Changing a minibinder against a bacterial universal stress protein

The target is a bacterial universal stress protein, or possibly one domain of it. Its site centres on a strand near the C-terminus, flanked by loops, helical surfaces and the start of the chain.

Target sequence: MSRFKKILATTDLSPESFSAVSFAGHLAREQGGKLSVLHVPHSTSLVYTDFAPPIDMINIDAAIEKAARERLEKWVKRHLHELKDVEVIVRPGITHETICEVASEIDADLIVMATHGRKGLGHLVLGSVTERVLRDAPCPVLVIKPPKPVVESSPA

Starting minibinder, 65 residues: MSKKFKFKMYKKDDILFIELIFEDEEGIAFIGVNPKYAEKLDEEEIKDFIEVLKALAEYYEEKEQ

Co-folded model of the target and the binder:
Amino acid sequence: MSRFKKILATTDLSPESFSAVSFAGHLAREQGGKLSVLHVPHSTSLVYTDFAPPIDMINIDAAIEKAARERLEKWVKRHLHELKDVEVIVRPGITHETICEVASEIDADLIVMATHGRKGLGHLVLGSVTERVLRDAPCPVLVIKPPKPVVESSPA
Amino acid sequence: MSKKFKFKMYKKDDILFIELIFEDEEGIAFIGVNPKYAEKLDEEEIKDFIEVLKALAEYYEEKEQ
């Protein structure tokens, strides 16, 4: 049975998040589904709310977005080459809102994300982004805290 | 070398959790379902989510080789 045809994986470009994206690719292949990979870069222009942001901050935001897109596209090409038509999405905004918005726009069946949260004895400790996505998501959310990574470095 | 894990299912803040817990490494994964998507799941949905979590456990074991 293939329930998960449209999978949205999120990444902050950390090794833990890429481990989660790798599993999302594996799952998409097993389900005969499509993978979209989302990164939400921080925006420098959102810090200046008094007036229009300075022009050089707008240019910095565009450069940050372009660099993040190029890095993510390269990672996808190298590590998810067995999948066809992986969609790479780089969209500035408030992280949890943007994740849920994109999930709705693509009609996602599953969101896959990593957590960096520390595990208390017997309890999950979630980050604020994870908690907000869980509350607002239009679909189920798979949250992964990978076991200790064995990879010494991750290509970026 | 064989890792033991268990599943538990619970609600917290109206969100349904299906959680995979590794007994030895404290690595965790879960699927969360908020009530906007579904207030309850049928048995086939729960089975499908558990199979995703089992696939994840197997995926991590292969990467540790």

All structures and binding effects here are computed rather than measured, and the predictions may be mistaken.

The binder's third strand pairs with target Val141 to Lys145, while its second helix lies across target Phe4, Phe23 and Leu27. Each round changes binder residues in the parent, the best design so far, and the changes carry forward only if predicted binding improves.

Round 1 makes Ile28Met + Tyr37Phe + Glu45Gln. Ile28 lies against target Lys119 and Leu124, Tyr37 covers target Pro138 to Pro140, and Glu45 meets target Arg3. Predicted binding is about the same. Met28 keeps the main-chain hydrogen bond to target Lys145, Phe37 still covers Pro138 and Gln45 still meets Arg3, so these similar side chains probably do much the same work.

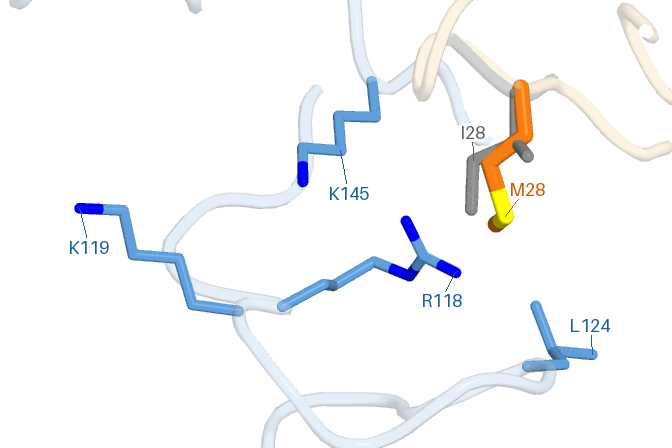
Ile28Met near target Arg118, Lys119, Leu124 and Lys145, with the old side chain gray, the new one orange and target residues blue. Dashes in these pictures mark polar contacts in a single prediction; a bond that most other predictions lack is treated as absent in the text.

Round 2 tries Val33Asp + Asp48Glu + Leu56Val. Val33 rests on target Pro140, Asp48 forms a salt bridge with target Arg3, and Leu56 touches target Phe23 and Ile144. The variant is predicted to bind more weakly. Glu48 loses the bridge, though binder Glu45 gains one, and Asp33 puts a charge against a nonpolar proline ring. Either could be costly.

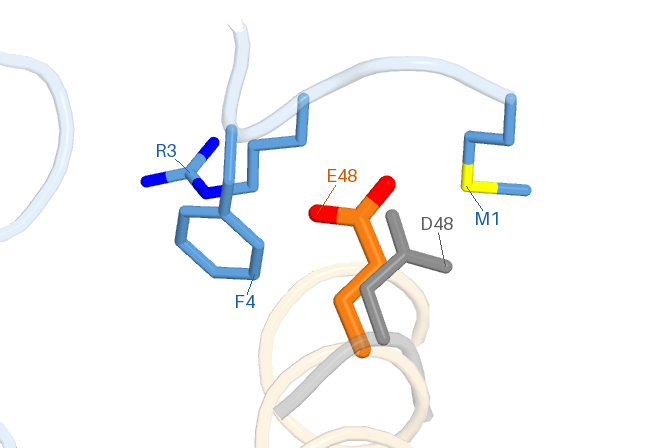
Asp48Glu beside target Met1, Arg3 and Phe4.

Round 3 brings Gly27Val + Phe30Leu + Ala55Ile. In the third strand, Gly27 grazes target Lys145 and Phe30 contacts target Leu124, Leu126, Leu134 and Val143. Helical Ala55 touches target Phe23. The set is predicted to strengthen binding and becomes the parent. Val27 reaches target His123 and Leu124, Ile55 adds target Leu27, and Leu30 retains Leu124 and Val143. Larger side chains at 27 and 55 plausibly bury more nonpolar surface, though no change is isolated.

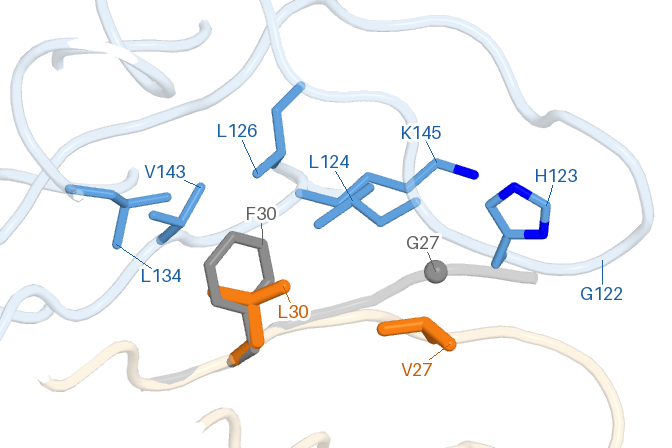
Phe30Leu and Gly27Val among target His123, Leu124, Leu126, Leu134 and Val143.

Round 4 makes Lys11Ile + Ile15Val + Lys54Arg. Ile15, in the second strand, leans on target Leu134, and neither lysine has a lasting target contact. The prediction hardly moves. The shorter Val15 only skims Leu134 and the other two stay clear, suggesting that this contact contributes little.

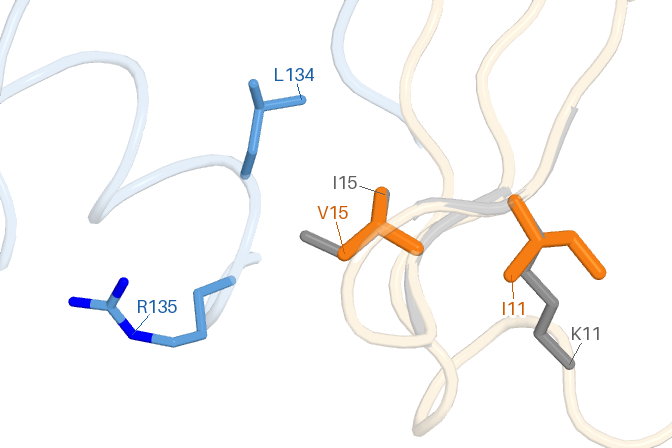
Ile15Val and Lys11Ile, with target Leu134 and Arg135.

In round 5 the changes are Asn34Leu + Glu44Phe + Phe49Trp. Loop residue Asn34 hydrogen-bonds to the backbone of target Leu134 and Ala137, Glu44 grazes target Arg3, and Phe49 sits on target Phe4 and Pro140. Together they are predicted to weaken binding. Phe44 gains Phe4 and Trp49 keeps the old partners, but leucine's side chain cannot hydrogen-bond, a likely cost at 34.

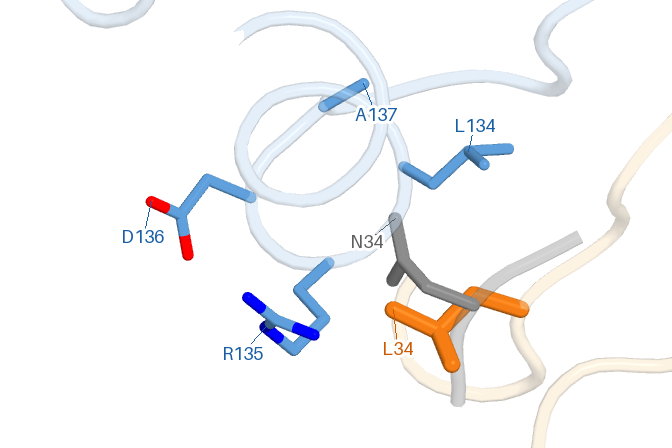
Asn34Leu beside target Leu134 to Ala137.

Round 6 tests Asn34Ser + Tyr37Val + Glu45Leu, at the residues touching target Leu134 and Ala137, Pro138 to Pro140, and Arg3, respectively. Binding is predicted to hold steady. Ser34 preserves the bond to Ala137, Val37 covers the same stretch, and Leu45 adds target Phe4. A small hydroxyl seems sufficient at 34.

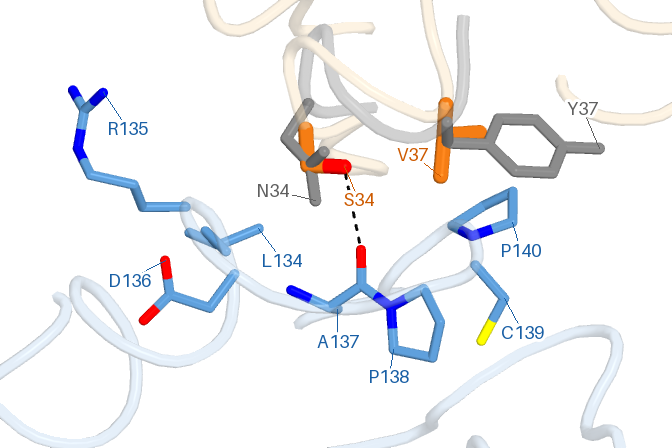
Tyr37Val and Asn34Ser along target Leu134 to Pro140.

Round 7 makes Glu25Gln + Glu44Asp + Leu53Phe, where the old residues only brush target Gly122, Arg3 and Leu142, respectively. No clear difference in binding is predicted. The replacements make equally faint contacts, which probably explains the tolerance.

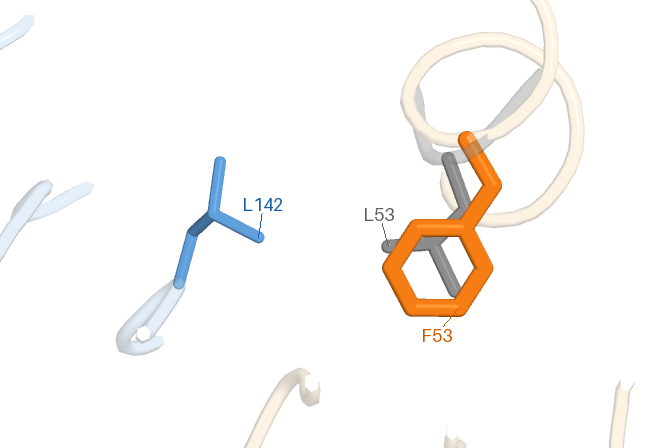
Leu53Phe near target Leu142.

Round 8 combines Val27Leu + Ala29Ile + Leu53Phe. Val27 contacts target His123 and Leu124, Ala29 lies lightly over target Leu142 to Ile144, and Leu53 skims Leu142. This design is predicted to bind more weakly. Leu27 now meets target Phe23 and Pro147, Ile29 presses on Leu142, and binder Glu26 loses a salt bridge to target Lys145. Since Phe53 was tolerated before, the bulkier strand residues probably displace the binder.

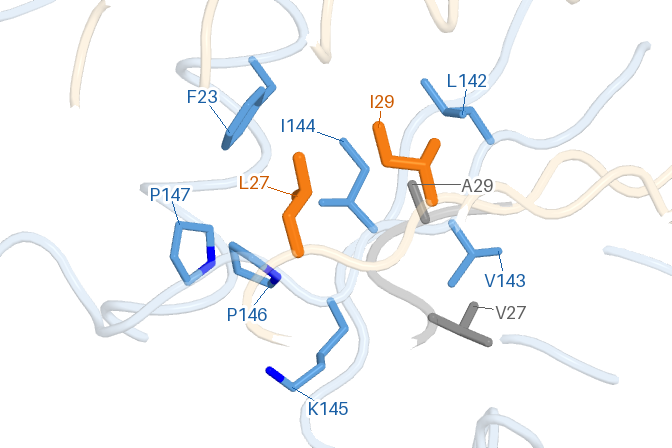
Val27Leu and Ala29Ile near target Phe23, Leu142 and Pro147, with the old binder laid onto the new pose.

Round 9 tries Lys11Ile + Glu25Gly + Tyr37Val. Lys11 has no regular target partner, Glu25 grazes target Gly122, and Tyr37 covers target Pro138 to Pro140. Predicted binding stays level. Ile11 and Gly25 make no lasting contact and Val37 keeps the patch covered, so a ring appears unnecessary there.

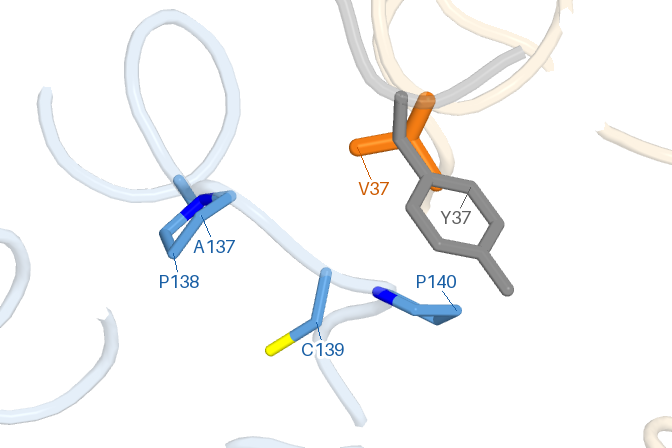
Tyr37Val over target Ala137 to Pro140.

Round 10 introduces Ala29Leu + Asp48Phe + Tyr60Gly. Ala29 skims the target strand, Asp48 pairs with target Arg3, and Tyr60 touches target Pro147 and hydrogen-bonds to the Lys145 backbone. The result is predicted to bind far more weakly. Leu29 meets target Ile144 and Phe48 reaches target Gln31, but the salt bridge and both Tyr60 interactions vanish. Those losses may be compounded by glycine's tendency to loosen a helix.

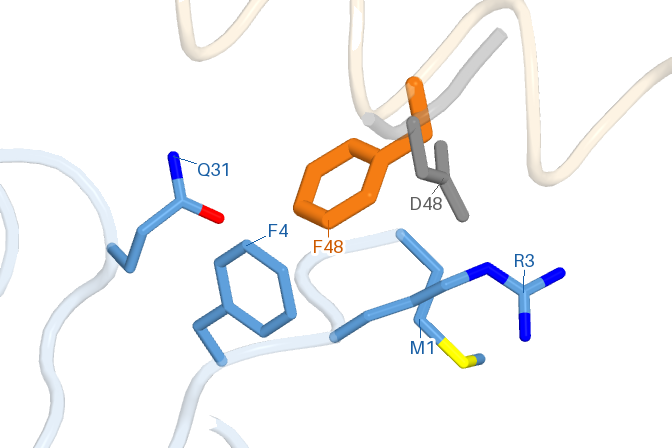
Asp48Phe among target Met1, Arg3, Phe4 and Gln31.

Round 11 makes Ile15Trp + Glu44Trp + Val52Ala. Ile15 touches target Leu134, Glu44 brushes target Arg3, and helical Val52 sits against target Phe4 and Leu27. These are predicted to weaken binding. Trp15 adds target Arg135 while binder Phe17 loses Leu134, perhaps through crowding, and Trp44 only grazes target Ser2. Ala52 keeps its partners but probably fills the space less well.

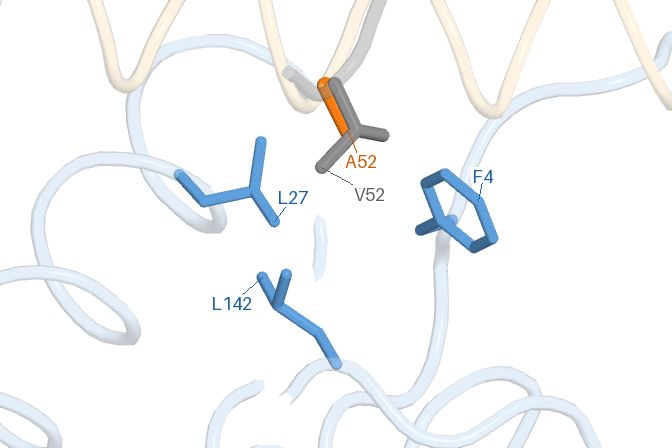
Val52Ala beside target Phe4, Leu27 and Leu142.

Round 12 tests Glu19Asp + Asn34Ser + Lys63Leu. Only Asn34 has steady contacts, with target Leu134, Arg135 and Ala137. The design is predicted to bind more tightly and becomes the parent. Ser34 keeps the Arg135 contact and the Ala137 hydrogen bond, while Asp19 and Leu63 stay off the target. The contacts do not explain the gain, and Ser34 brought none alongside other changes in round 6.

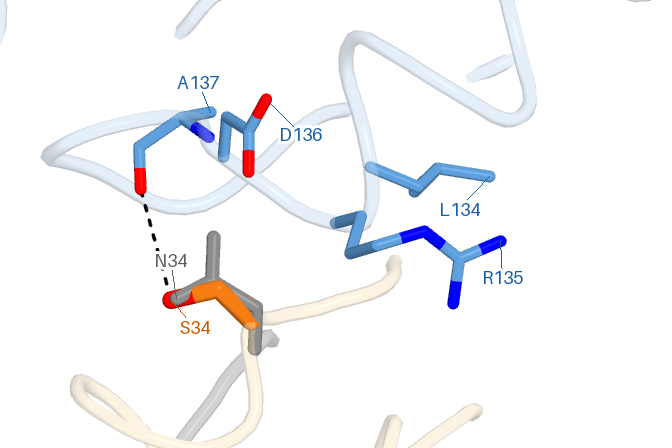
Asn34Ser beside target Leu134 to Ala137.

Round 13 makes Ile28Arg + Glu44Met + Glu45Ile. Ile28 bonds through its backbone to target Lys145, Glu44 grazes target Arg3, and Glu45 has a salt bridge to that arginine in this parent. Weaker binding is predicted. Arg28 keeps the backbone bond, but Ile45 cannot keep the bridge. Earlier uncharged residues at 45 were tolerated, so the cause may be the combined shift toward positive charge near basic target residues.

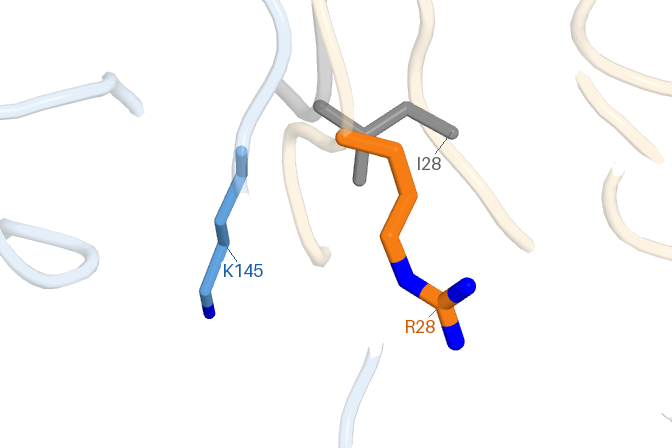
Ile28Arg next to target Lys145.

Round 14 tries Phe17Tyr + Ala29Gly + Tyr37Val. Phe17 rests on target Leu134, Ala29 skims the target strand, and Tyr37 spans target Pro138 to Pro140. The changes leave predicted binding much as it is. Tyr17 loosens its contact, Gly29 stays light, and Val37 retains only Pro138. These side-chain contacts seem to have some slack.

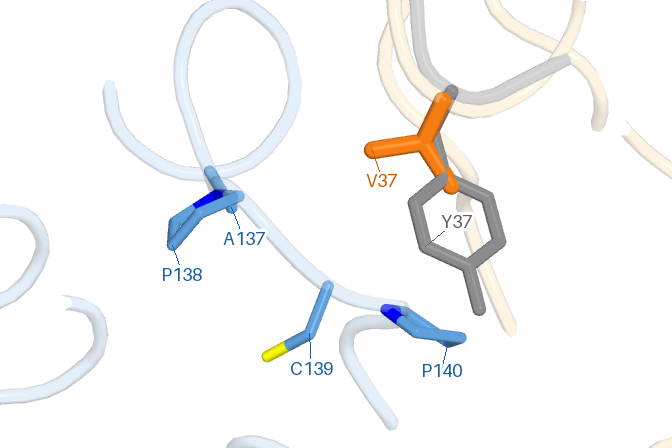
Tyr37Val with target Ala137 to Pro140.

Round 15 combines Glu26Tyr + Ser34Asp + Val52Tyr. Glu26 forms a salt bridge with target Lys145, Ser34 bonds to target Ala137, and Val52 nestles among target Met1, Phe4 and Leu27. The combination is predicted to weaken binding greatly. Tyr26 trades the bridge for contact with target Lys119, and Asp34 loses the hydrogen bond. Tyr52 gains bonds to the Met1 and Phe4 backbone, but may crowd binder Asp48, which loses both residues.

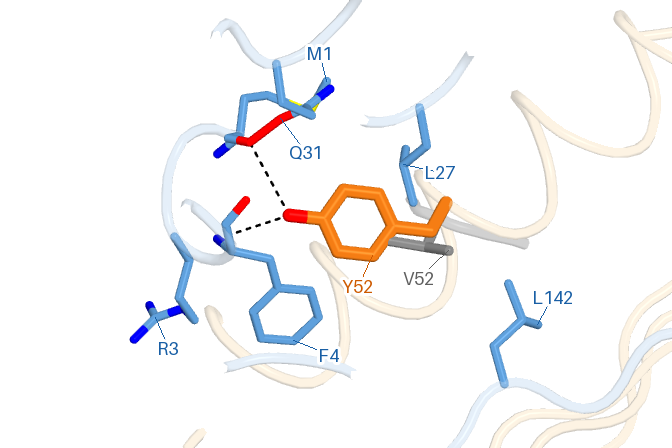
Val52Tyr among target Met1, Phe4, Leu27 and Gln31.

Round 16 makes Tyr37Leu + Val52Ile + Ile55Leu. Tyr37 covers target Pro138 to Pro140, Val52 touches target Met1, Phe4 and Leu27, and Ile55 touches target Phe23 and Leu27. Predicted binding is essentially unchanged. Leu37 gives up Pro140, Ile52 exchanges Leu27 for target Leu110, and Leu55 sits more loosely. Keeping all three nonpolar probably cushions these shifts.

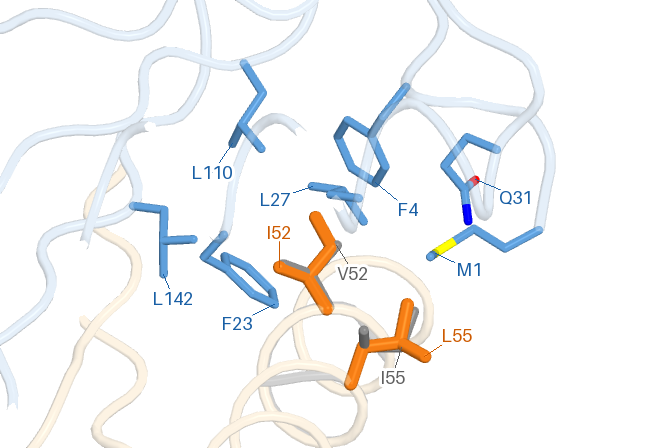
Val52Ile and Ile55Leu near target Phe4, Phe23, Leu27 and Leu110.

Round 17 brings Glu26Met + Ala29Glu + Glu51His. Glu26 pairs with target Lys145, Ala29 brushes the target strand, and Glu51 touches target Met1. Much weaker binding is predicted. Met26 has no lasting contact, His51 only grazes target Gln31, and Glu29 pushes against target Leu142 and Ile144. A lost salt bridge and a bulky, charged group on nonpolar surface are both plausible causes.

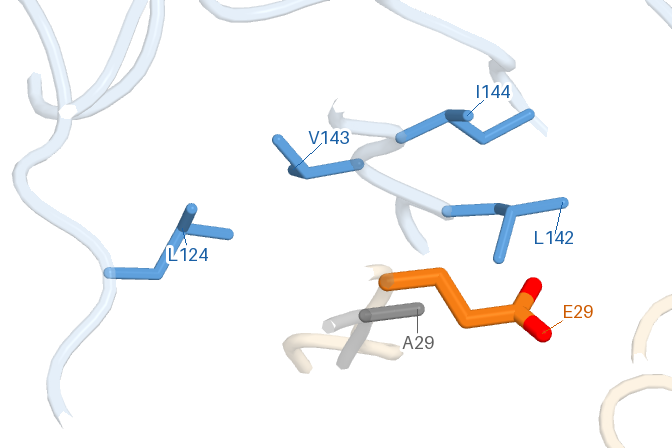
Ala29Glu among target Leu124, Leu142, Val143 and Ile144.

Round 18 tests Val33Met + Glu51Tyr + Leu56Met, at residues touching target Pro140, Met1, and Phe23 with Ile144, respectively. The variant is predicted to bind about as well as the parent. Both methionines keep the old partners, probably because they are flexible and nonpolar. Tyr51 leaves Met1 and binder Tyr60 loses its hydrogen bond, with no evident net cost.

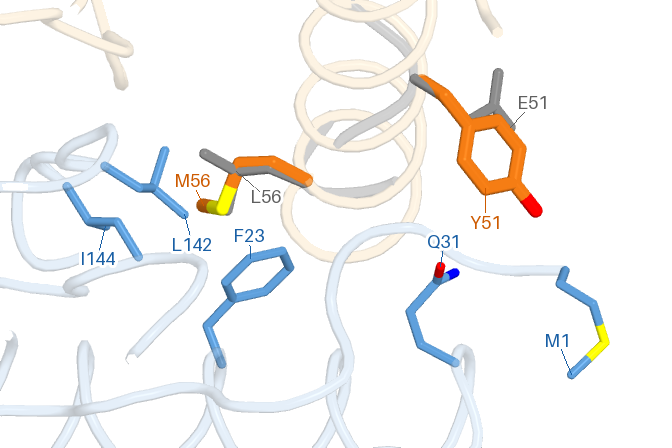
Leu56Met and Glu51Tyr near target Met1, Phe23, Gln31 and Ile144.

The best design comes from round 12 and carries Glu19Asp + Gly27Val + Phe30Leu + Asn34Ser + Ala55Ile + Lys63Leu. It is predicted to bind more tightly than the start, with a confidently modelled interface.

Final sequence: MSKKFKFKMYKKDDILFIDLIFEDEEVIALIGVSPKYAEKLDEEEIKDFIEVLKILAEYYEELEQ

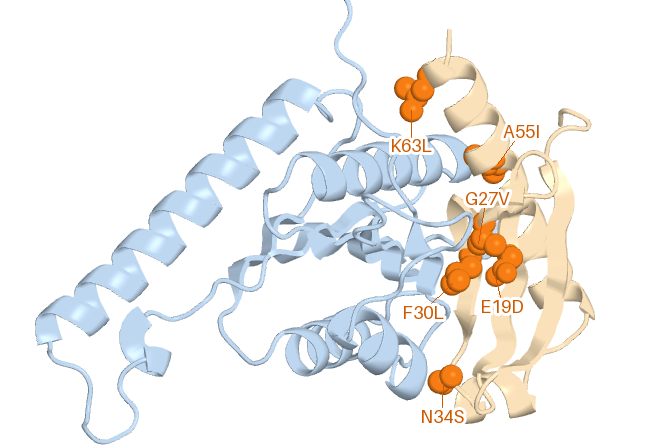
The final complex, with the target pale blue, the binder pale orange and side chains that differ from the start as orange spheres.

Because changes came in groups, the preferences at single positions are inferences. The predictions favor a binder strand whose residues 28, 30 and 32 pair through the backbone with target Lys145, Val143 and Val141. Along it they favor valine at 27, leucine at 30, alanine or glycine at 29, and a nonpolar residue at 33. The helix should offer phenylalanine at 49 and medium nonpolar side chains at 52, 55 and 56 to target Phe4, Phe23, Leu27 and Ile144, with Tyr60 reaching target Pro147.

Around this core, the predictions favor binder Glu26 facing target Lys145, binder Asp48 facing target Arg3, and serine or asparagine at 34 to donate a hydrogen bond to the target backbone. Position 37 accepts varied nonpolar side chains. The things to avoid are bulk at 29, charge against nonpolar surface, a very small or very large residue at 52, and removal of the acids at 26 and 48.